# Fitting an antibody Fv to the toxin HicA

This site on the toxin HicA poses a mixed chemical problem. Arginines project from its strands, a helix carries opposite charges side by side, and its loops offer backbone groups, amides and small hydrophobic patches. An antibody covering it must make up for the water it strips from the polar groups.

HicA sequence: MGLKDLPVAVGDRHVAAFQRAGWEVARRSGSHVVLRRAGVQANLSVPCNGQEVKRPLLAKLIERAGLTPEEYCDYFRRR

Starting Fv: VH: QVQLQESGPGLVKPSQTLSLTCSFSGFSLTDEDYEAGWIRQPSGKGLEWLAYIRDDGKTYYNPSLKSRLTISKDTSKNQVSLKITSVTAADTAVYFCARTDVDEKMYWGQGTLVTVSS VL: DIQMTQSTSSLSASVGDRVTITCRASQRIFTHLAWYQQKPGKAVKLLIYYADKLESGVPSRFSGSGSGTDYTLTISSLQQEDFATYFCQQGLRLPLTFGQGTKLEIK

Predicted structure:
Amino acid sequence: MGLKDLPVAVGDRHVAAFQRAGWEVARRSGSHVVLRRAGVQANLSVPCNGQEVKRPLLAKLIERAGLTPEEYCDYFRRR
Amino acid sequence: QVQLQESGPGLVKPSQTLSLTCSFSGFSLTDEDYEAGWIRQPSGKGLEWLAYIRDDGKTYYNPSLKSRLTISKDTSKNQVSLKITSVTAADTAVYFCARTDVDEKMYWGQGTLVTVSS
Amino acid sequence: DIQMTQSTSSLSASVGDRVTITCRASQRIFTHLAWYQQKPGKAVKLLIYYADKLESGVPSRFSGSGSGTDYTLTISSLQQEDFATYFCQQGLRLPLTFGQGTKLEIK
């Protein structure tokens, strides 16, 4: 799965996907939502400024979350 | 600059409780988005992560030692402390204080040797 | 737990040499890997975070690379002050775990 196959959406959609993957909202900081997960040291910072999250940034967030692109897309499409 | 300084007893007798304190400067325990805690290195052996306390007060312990470990922080003194109960010779090590930030960058103290001996 | 293995415990080299130190994780760690320098009596020094990002103040002769389970630290032209022990650390999951270290010695 390549970069072009990642979903294009506003940050709130991506936050919801990461929440389905077990990430929790720790706080909102300006236009960003900061996510944390028990047992994982890293934080995720997702821009939620009304604009779509660019695919290169999303790819870095997915990698930081310890997910494959395929796993992320499964979470993104869930309800 | 963030600086970390360990303080410990040097020598502890078997079955006693080992108490360690880490003092921070250039960084406040009232800040957000950090973990602070302890790593040890027995002589000639590898590094072993012991415990972290987060900015929100949540604690995490190495499962192999969890029942013997207690980590705490005192934000007014800007200190993090570790207690290890029922020590044996296997607990002889250099103990390092460490702090991580949001980028997973870990900053270490110089270490303090603790010897468990009769 | 994620085990970190540095297969080489000791490495001899001369000033000016290019040195490569390897680290393997027991499972994918998604570039959640840091490299540290340890000298006796001194605080452990961060060199590389997120597998390939150079920490501020670290000389550019240090670089990191890798993905999946296989990671490397490279010193492009070894200096006298670089003789130390180097270890990797995974930051993906608790408990945090470290490689056994590679001691870099003067040839």

Residues are numbered sequentially along each chain, not by an antibody scheme. All structures and binding effects here were computed, and experiments might show otherwise. Each variant was compared with the parent sequence, meaning the best design up to that point.

## The CDR3 loops and the light-chain rim

Heavy-chain E104L with light-chain L94F was predicted to be highly advantageous. Leu104 lay against HicA Gln41 and Ala42 as the glutamate had, but without a charge. Phe94 kept the backbone hydrogen bond to HicA Gly39 and extended its packing to Val40 and Gln41. HicA Gln41 also lost heavy-chain Thr100 as a partner and gained hydrogen bonds to heavy-chain Glu35 and the light-chain Leu92 backbone. Better nonpolar coverage of the loop may explain the gain, though neither change was tested alone. Both entered the parent sequence.

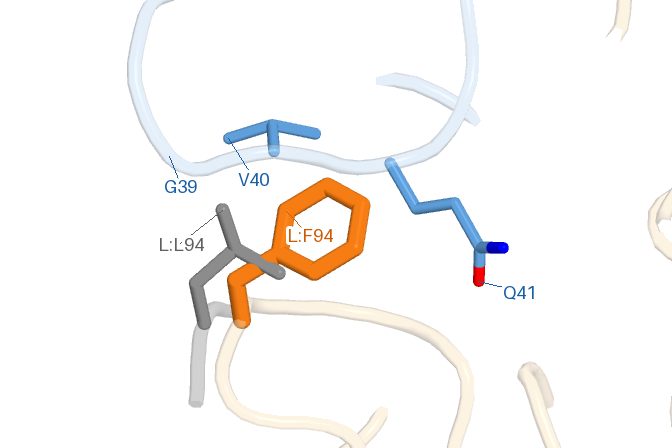
Light-chain L94F is shown with the old side chain in gray, the new one in orange, and HicA Gly39, Val40 and Gln41 in blue. The close-ups each come from a single predicted structure, whose polar contacts are dashed; the text goes by what most predictions agree on, which may be fewer bonds.

With light-chain F30Y, predicted binding was much weaker. Either ring rested on HicA Gly66 and Leu67, and heavy-chain Asp103 even gained a salt bridge to HicA Arg64. The contacts did not explain the loss, and Phe30 stayed.

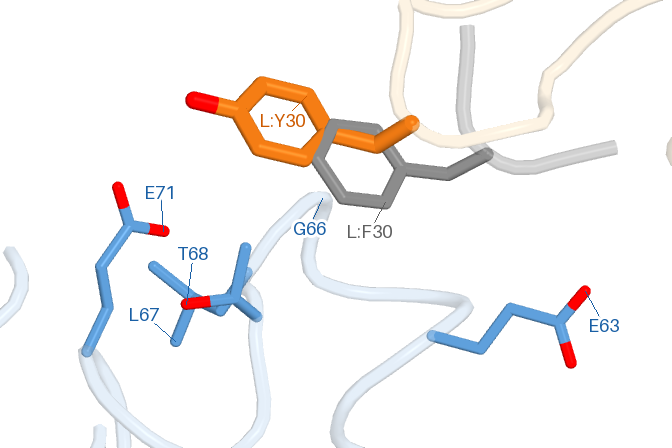
Light-chain F30Y is shown near HicA Gly66, Leu67 and Thr68.

Combining heavy-chain V102I with light-chain F94L gave a poorer predicted binder. Ile102 settled against HicA Asn43, which valine had only grazed, but Leu94 gave up HicA Val40, Gln41 and the backbone bond to Gly39. This was consistent with a useful role for the phenyl ring, although the isoleucine may have shared the blame. Neither change was kept.

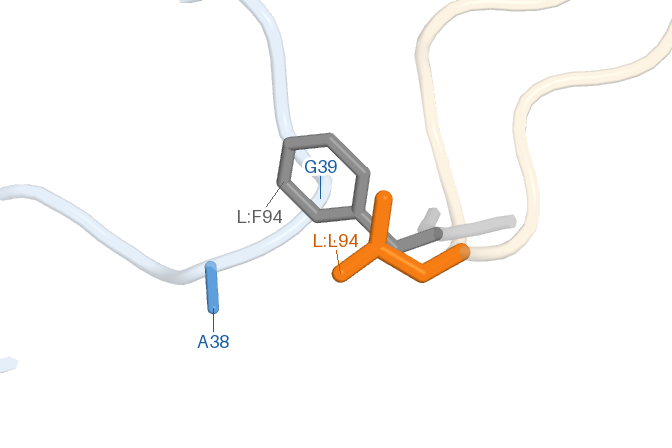
Light-chain F94L is shown by HicA Ala38 and Gly39, with the old binder laid onto the new pose.

Heavy-chain L104F was predicted to be severely damaging. The ring still met HicA Gln41 and Ala42, but heavy-chain Glu35 lost its bond to Gln41 and light-chain Phe94 lost touch with HicA Val40. The extra bulk probably disturbed its neighbours, and leucine remained.

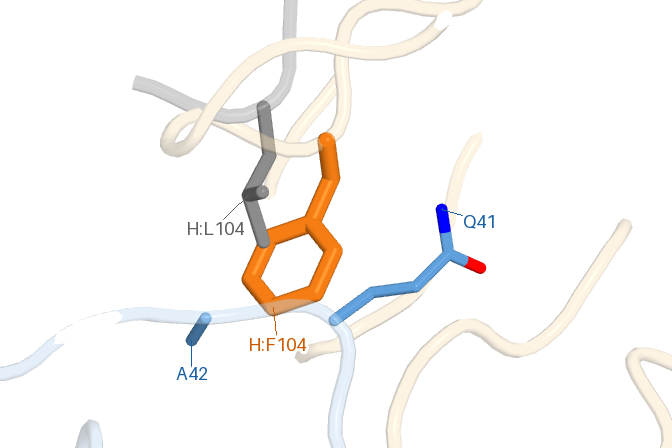
Heavy-chain L104F is shown beside HicA Gln41 and Ala42.

Light-chain L92P made a far poorer predicted binder and was dropped. Leu92 had formed a backbone hydrogen bond with HicA Gln41, whereas the variant could not be placed reliably on the target. Proline lacks an amide hydrogen and constrains the backbone, so it may have upset that pairing.

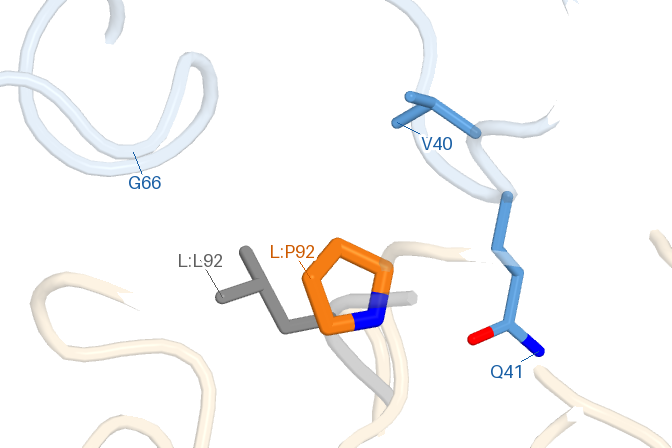
Light-chain L92P is shown with HicA Val40, Gln41 and Gly66.

Next door, light-chain G91F was predicted to be strongly deleterious. Both residues only brushed HicA Gln41, so the contacts offered no explanation. The loop may need the small size or flexibility of glycine, which was retained.

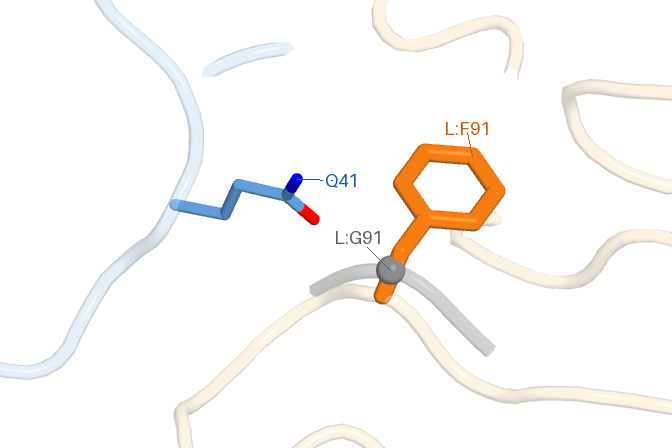
Light-chain G91F is shown near HicA Gln41.

## Around HicA Gln41 and the helix

Heavy-chain E35L was predicted to be beneficial. Glutamate had both touched and hydrogen-bonded to HicA Gln41, and leucine kept only the packing. However, Gln41 gained contact with heavy-chain Thr100 and a bond to the light-chain Gly91 backbone, while light-chain His32 bonded to the backbone of HicA Glu63. Holding a charge against a neutral amide may have cost more than its hydrogen bond repaid. Leu35 joined the parent sequence.

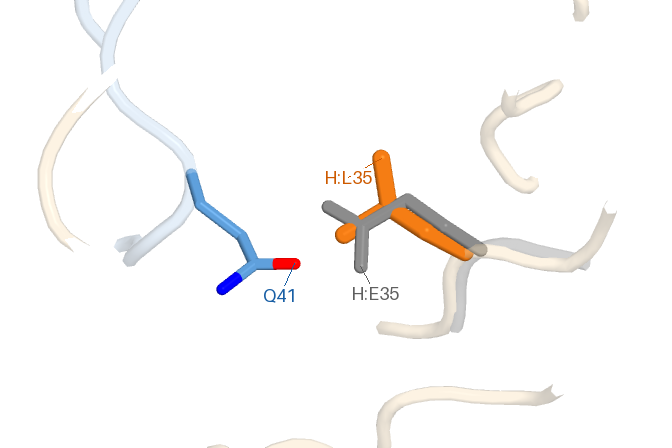
Heavy-chain E35L is shown beside HicA Gln41.

Predicted binding was far weaker with heavy-chain D56Y and L104G. Tyr56 replaced a salt bridge to HicA Arg36 with simple packing, and heavy-chain Asp33 lost its bridge to the same arginine. Gly104 had no side chain to cover HicA Gln41 and Ala42. Either loss could have been costly, and the pair was discarded.

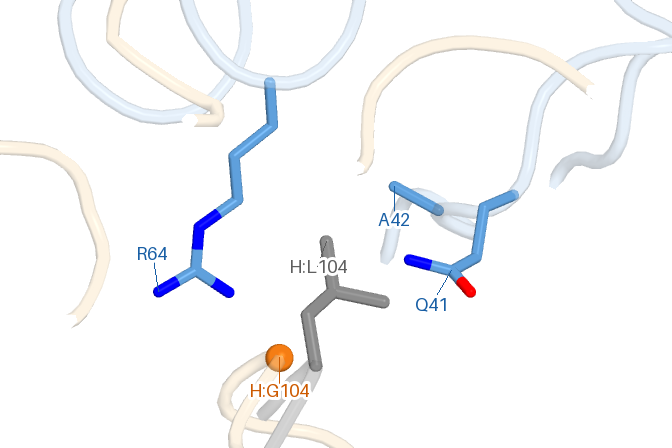
Heavy-chain L104G is shown with HicA Gln41, Ala42 and Arg64.

Heavy-chain T100S with light-chain T31K was predicted to be neutral. Ser100 kept the hydrogen bond to HicA Gln41 but, lacking a methyl group, no longer packed there. Lys31 lay along HicA Glu63 without threonine's hydrogen bond. That glutamate gained a bond to light-chain Tyr50 and lost its backbone bond to light-chain His32. These exchanges may have balanced out, and the parent sequence stood.

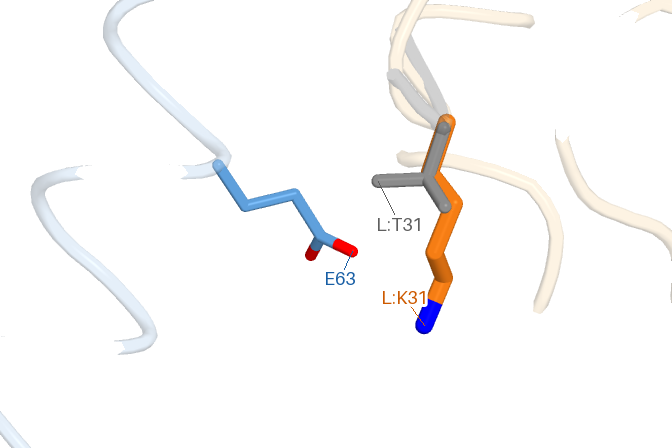
Light-chain T31K is shown next to HicA Glu63.

Heavy-chain V102D left predicted binding about the same and was not adopted. Aspartate preserved the backbone hydrogen bond to HicA Arg64 and added a salt bridge to it. The cost of removing water from the charges may have cancelled their attraction.

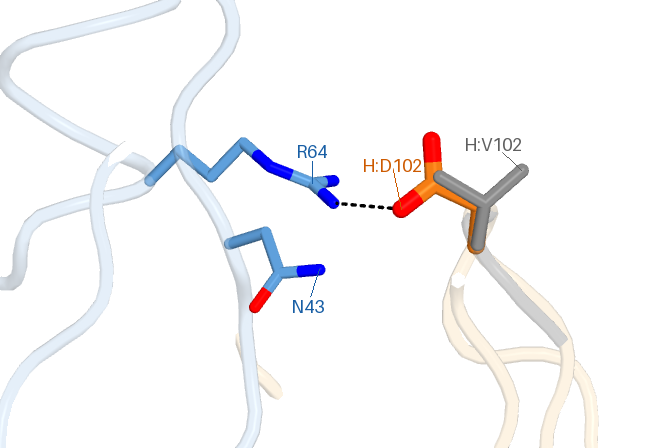
Heavy-chain V102D is shown with HicA Asn43 and Arg64.

Heavy-chain L35N was predicted to be tolerated, with no clear gain, so leucine stayed. Asparagine scarcely reached HicA Gln41, against which leucine had packed. Since these uncharged residues performed alike, the earlier benefit probably came more from removing glutamate than from adding hydrophobic contact.

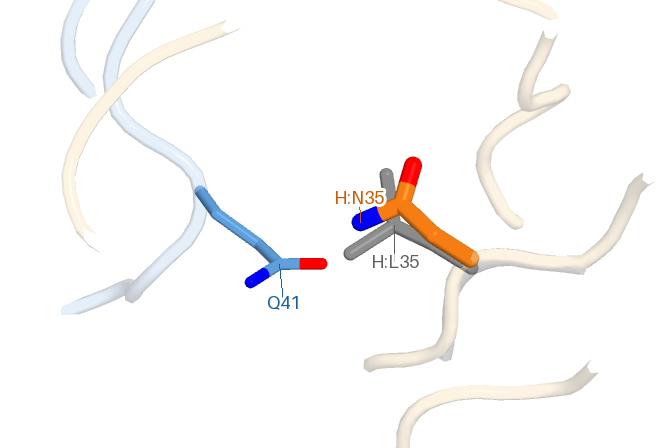
Heavy-chain L35N is shown near HicA Gln41.

Together, heavy-chain L104W and light-chain F94H produced a much poorer predicted binder and were set aside. The parent residues had covered the HicA loop from Gly39 to Ala42, but no trustworthy pose emerged for the variant. Crowding by tryptophan would fit the L104F result, though the more polar histidine may also have mattered.

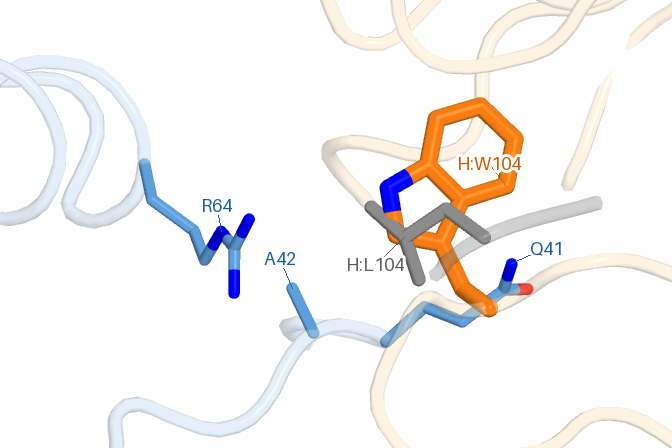
Heavy-chain L104W is shown with HicA Gln41, Ala42 and Arg64.

Light-chain H32Y and L96I were jointly predicted to be very damaging. Tyr32 kept histidine's contacts with HicA Arg64 and reached Ala42, but lost the bond to the Glu63 backbone. Ile96 largely withdrew from HicA Gln41, and heavy-chain Val102 lost its backbone bond to HicA Arg64. A larger ring or altered branching may have spoiled a close fit, and neither was carried forward.

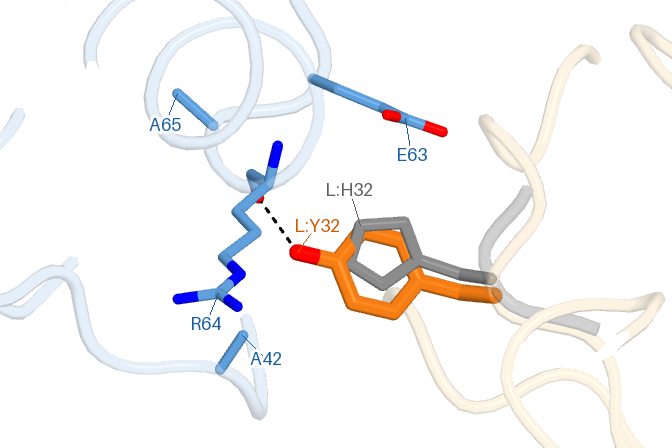
Light-chain H32Y is shown among HicA Ala42, Glu63 and Arg64.

## The strand arginines and the light-chain contacts

For heavy-chain R54D with light-chain L92I, predicted binding was much weaker. Asp54 turned a like-charge approach to HicA Arg36 into a salt bridge, but heavy-chain Asp33 lost its own bridge there. Ile92 preserved the backbone bond with HicA Gln41. The contacts did not account for so large a drop, and the parent sequence was unchanged.

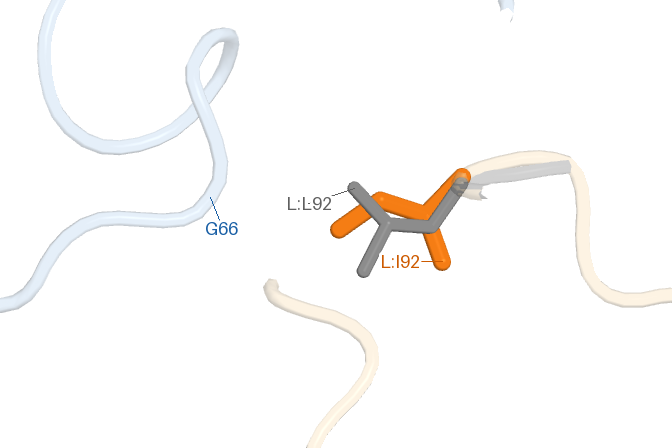
Light-chain L92I is shown near HicA Gly66.

Heavy-chain E32D with light-chain T31K gave a better predicted binder. The shorter Asp32 kept both packing and salt bridge with HicA Arg27. Lys31 again lost the hydrogen bond to HicA Glu63, with light-chain Tyr50 gaining one and light-chain His32 losing its own. Heavy-chain Tyr60 newly touched HicA Gly39 and bonded to its backbone. The shorter acid may have adjusted how the Fv sat, but neither change was isolated. Both passed into the parent sequence.

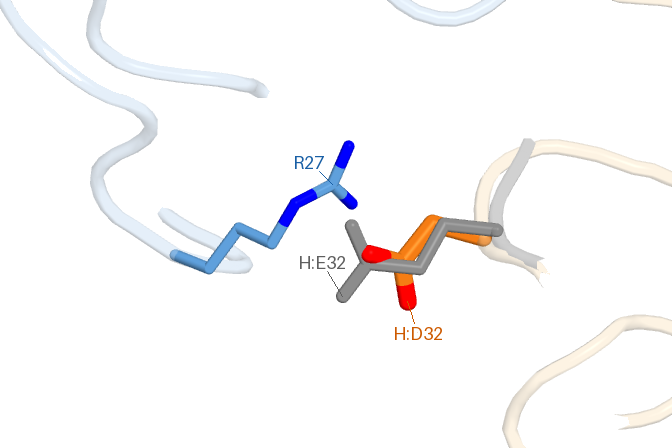
Heavy-chain E32D is shown beside HicA Arg27.

The pairing of heavy-chain R54Q and light-chain Y50F was predicted to be neutral. Gln54 replaced the like-charge contact at HicA Arg36 with a hydrogen bond, though heavy-chain Asp56 lost its salt bridge there. Phe50 still leaned on HicA Glu63 but had no hydroxyl to bond with it. Gains and losses plausibly offset each other, and neither change was kept.

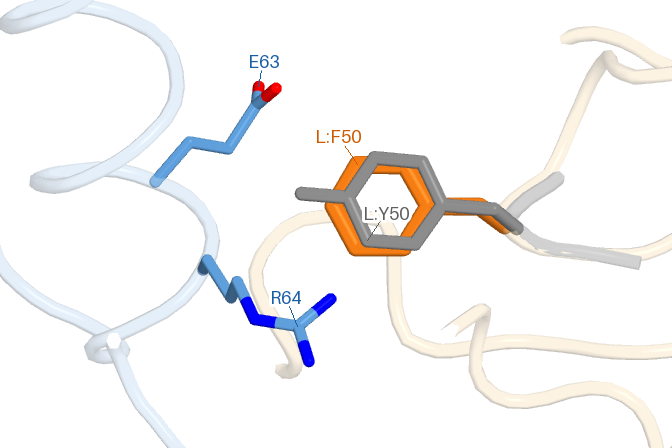
Light-chain Y50F is shown with HicA Glu63 and Arg64.

Light-chain F30V was predicted to be deleterious. Phenylalanine had spanned HicA Glu63, Gly66, Leu67 and Thr68, whereas valine fell short of Leu67 and Thr68. Heavy-chain Asp32 also lost its salt bridge, and heavy-chain Tyr60 its hold on HicA Gly39. This patch seemed to suit a broad, wholly nonpolar ring, and Phe30 remained.

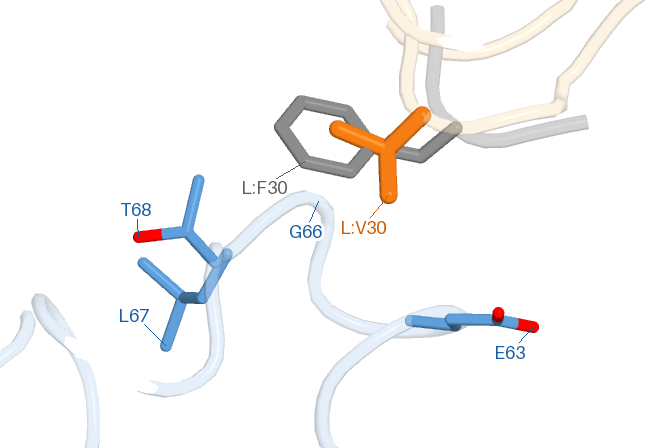
Light-chain F30V is shown against HicA Glu63, Gly66, Leu67 and Thr68.

With heavy-chain L104P and light-chain F94Y, predicted binding was far weaker. Pro104 touched HicA Gln41 as well as Ala42, while Tyr94 held Gly39 but lost Gln41. Heavy-chain Tyr60 and light-chain Tyr50 also lost their hydrogen bonds to the target. Proline's rigidity or the added hydroxyl could have been responsible, and both were rejected.

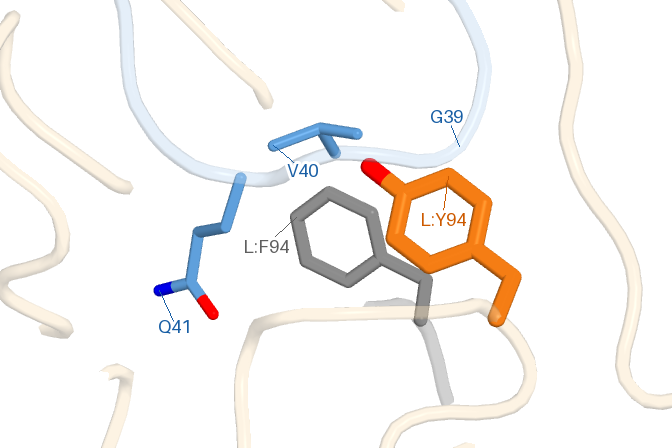
Light-chain F94Y is shown beside HicA Gly39, Val40 and Gln41.

## The whole interface

The best design carried heavy-chain E32D, E35L and E104L with light-chain T31K and L94F. It was a far better predicted binder than the start, and its interface was modelled with confidence.

Final Fv: VH: QVQLQESGPGLVKPSQTLSLTCSFSGFSLTDDDYLAGWIRQPSGKGLEWLAYIRDDGKTYYNPSLKSRLTISKDTSKNQVSLKITSVTAADTAVYFCARTDVDLKMYWGQGTLVTVSS VL: DIQMTQSTSSLSASVGDRVTITCRASQRIFKHLAWYQQKPGKAVKLLIYYADKLESGVPSRFSGSGSGTDYTLTISSLQQEDFATYFCQQGLRFPLTFGQGTKLEIK

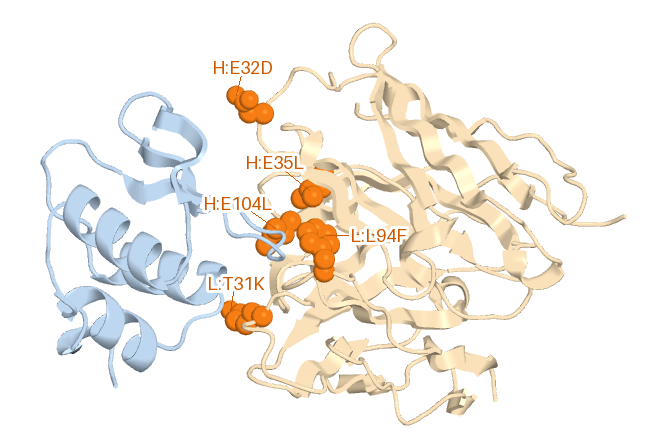
The final complex is shown with HicA in pale blue, the Fv in pale orange, and side chains that differ from the start as orange spheres.

The predictions favored uncharged, closely fitting surroundings for the HicA loop from Gly39 to Ala42. On the heavy chain, that meant leucine at 104 and leucine or asparagine at 35. On the light chain, it meant Phe94 and Leu96 for packing, with Gly91 and Leu92 supplying backbone hydrogen bonds.

Around this centre, the favored design met HicA Arg27 and Arg36 with heavy-chain aspartates at 32, 33, 55 and 56. Light-chain Phe30 covered the patch around HicA Leu67, and light-chain His32 bonded to the helix backbone.

The predictions argued against aromatic bulk at heavy-chain 104 or light-chain 91, proline at light-chain 92, and tyrosine or valine at light-chain 30. They did not reliably reward a new salt bridge, so an added charge is best judged by what happens to the contacts around it.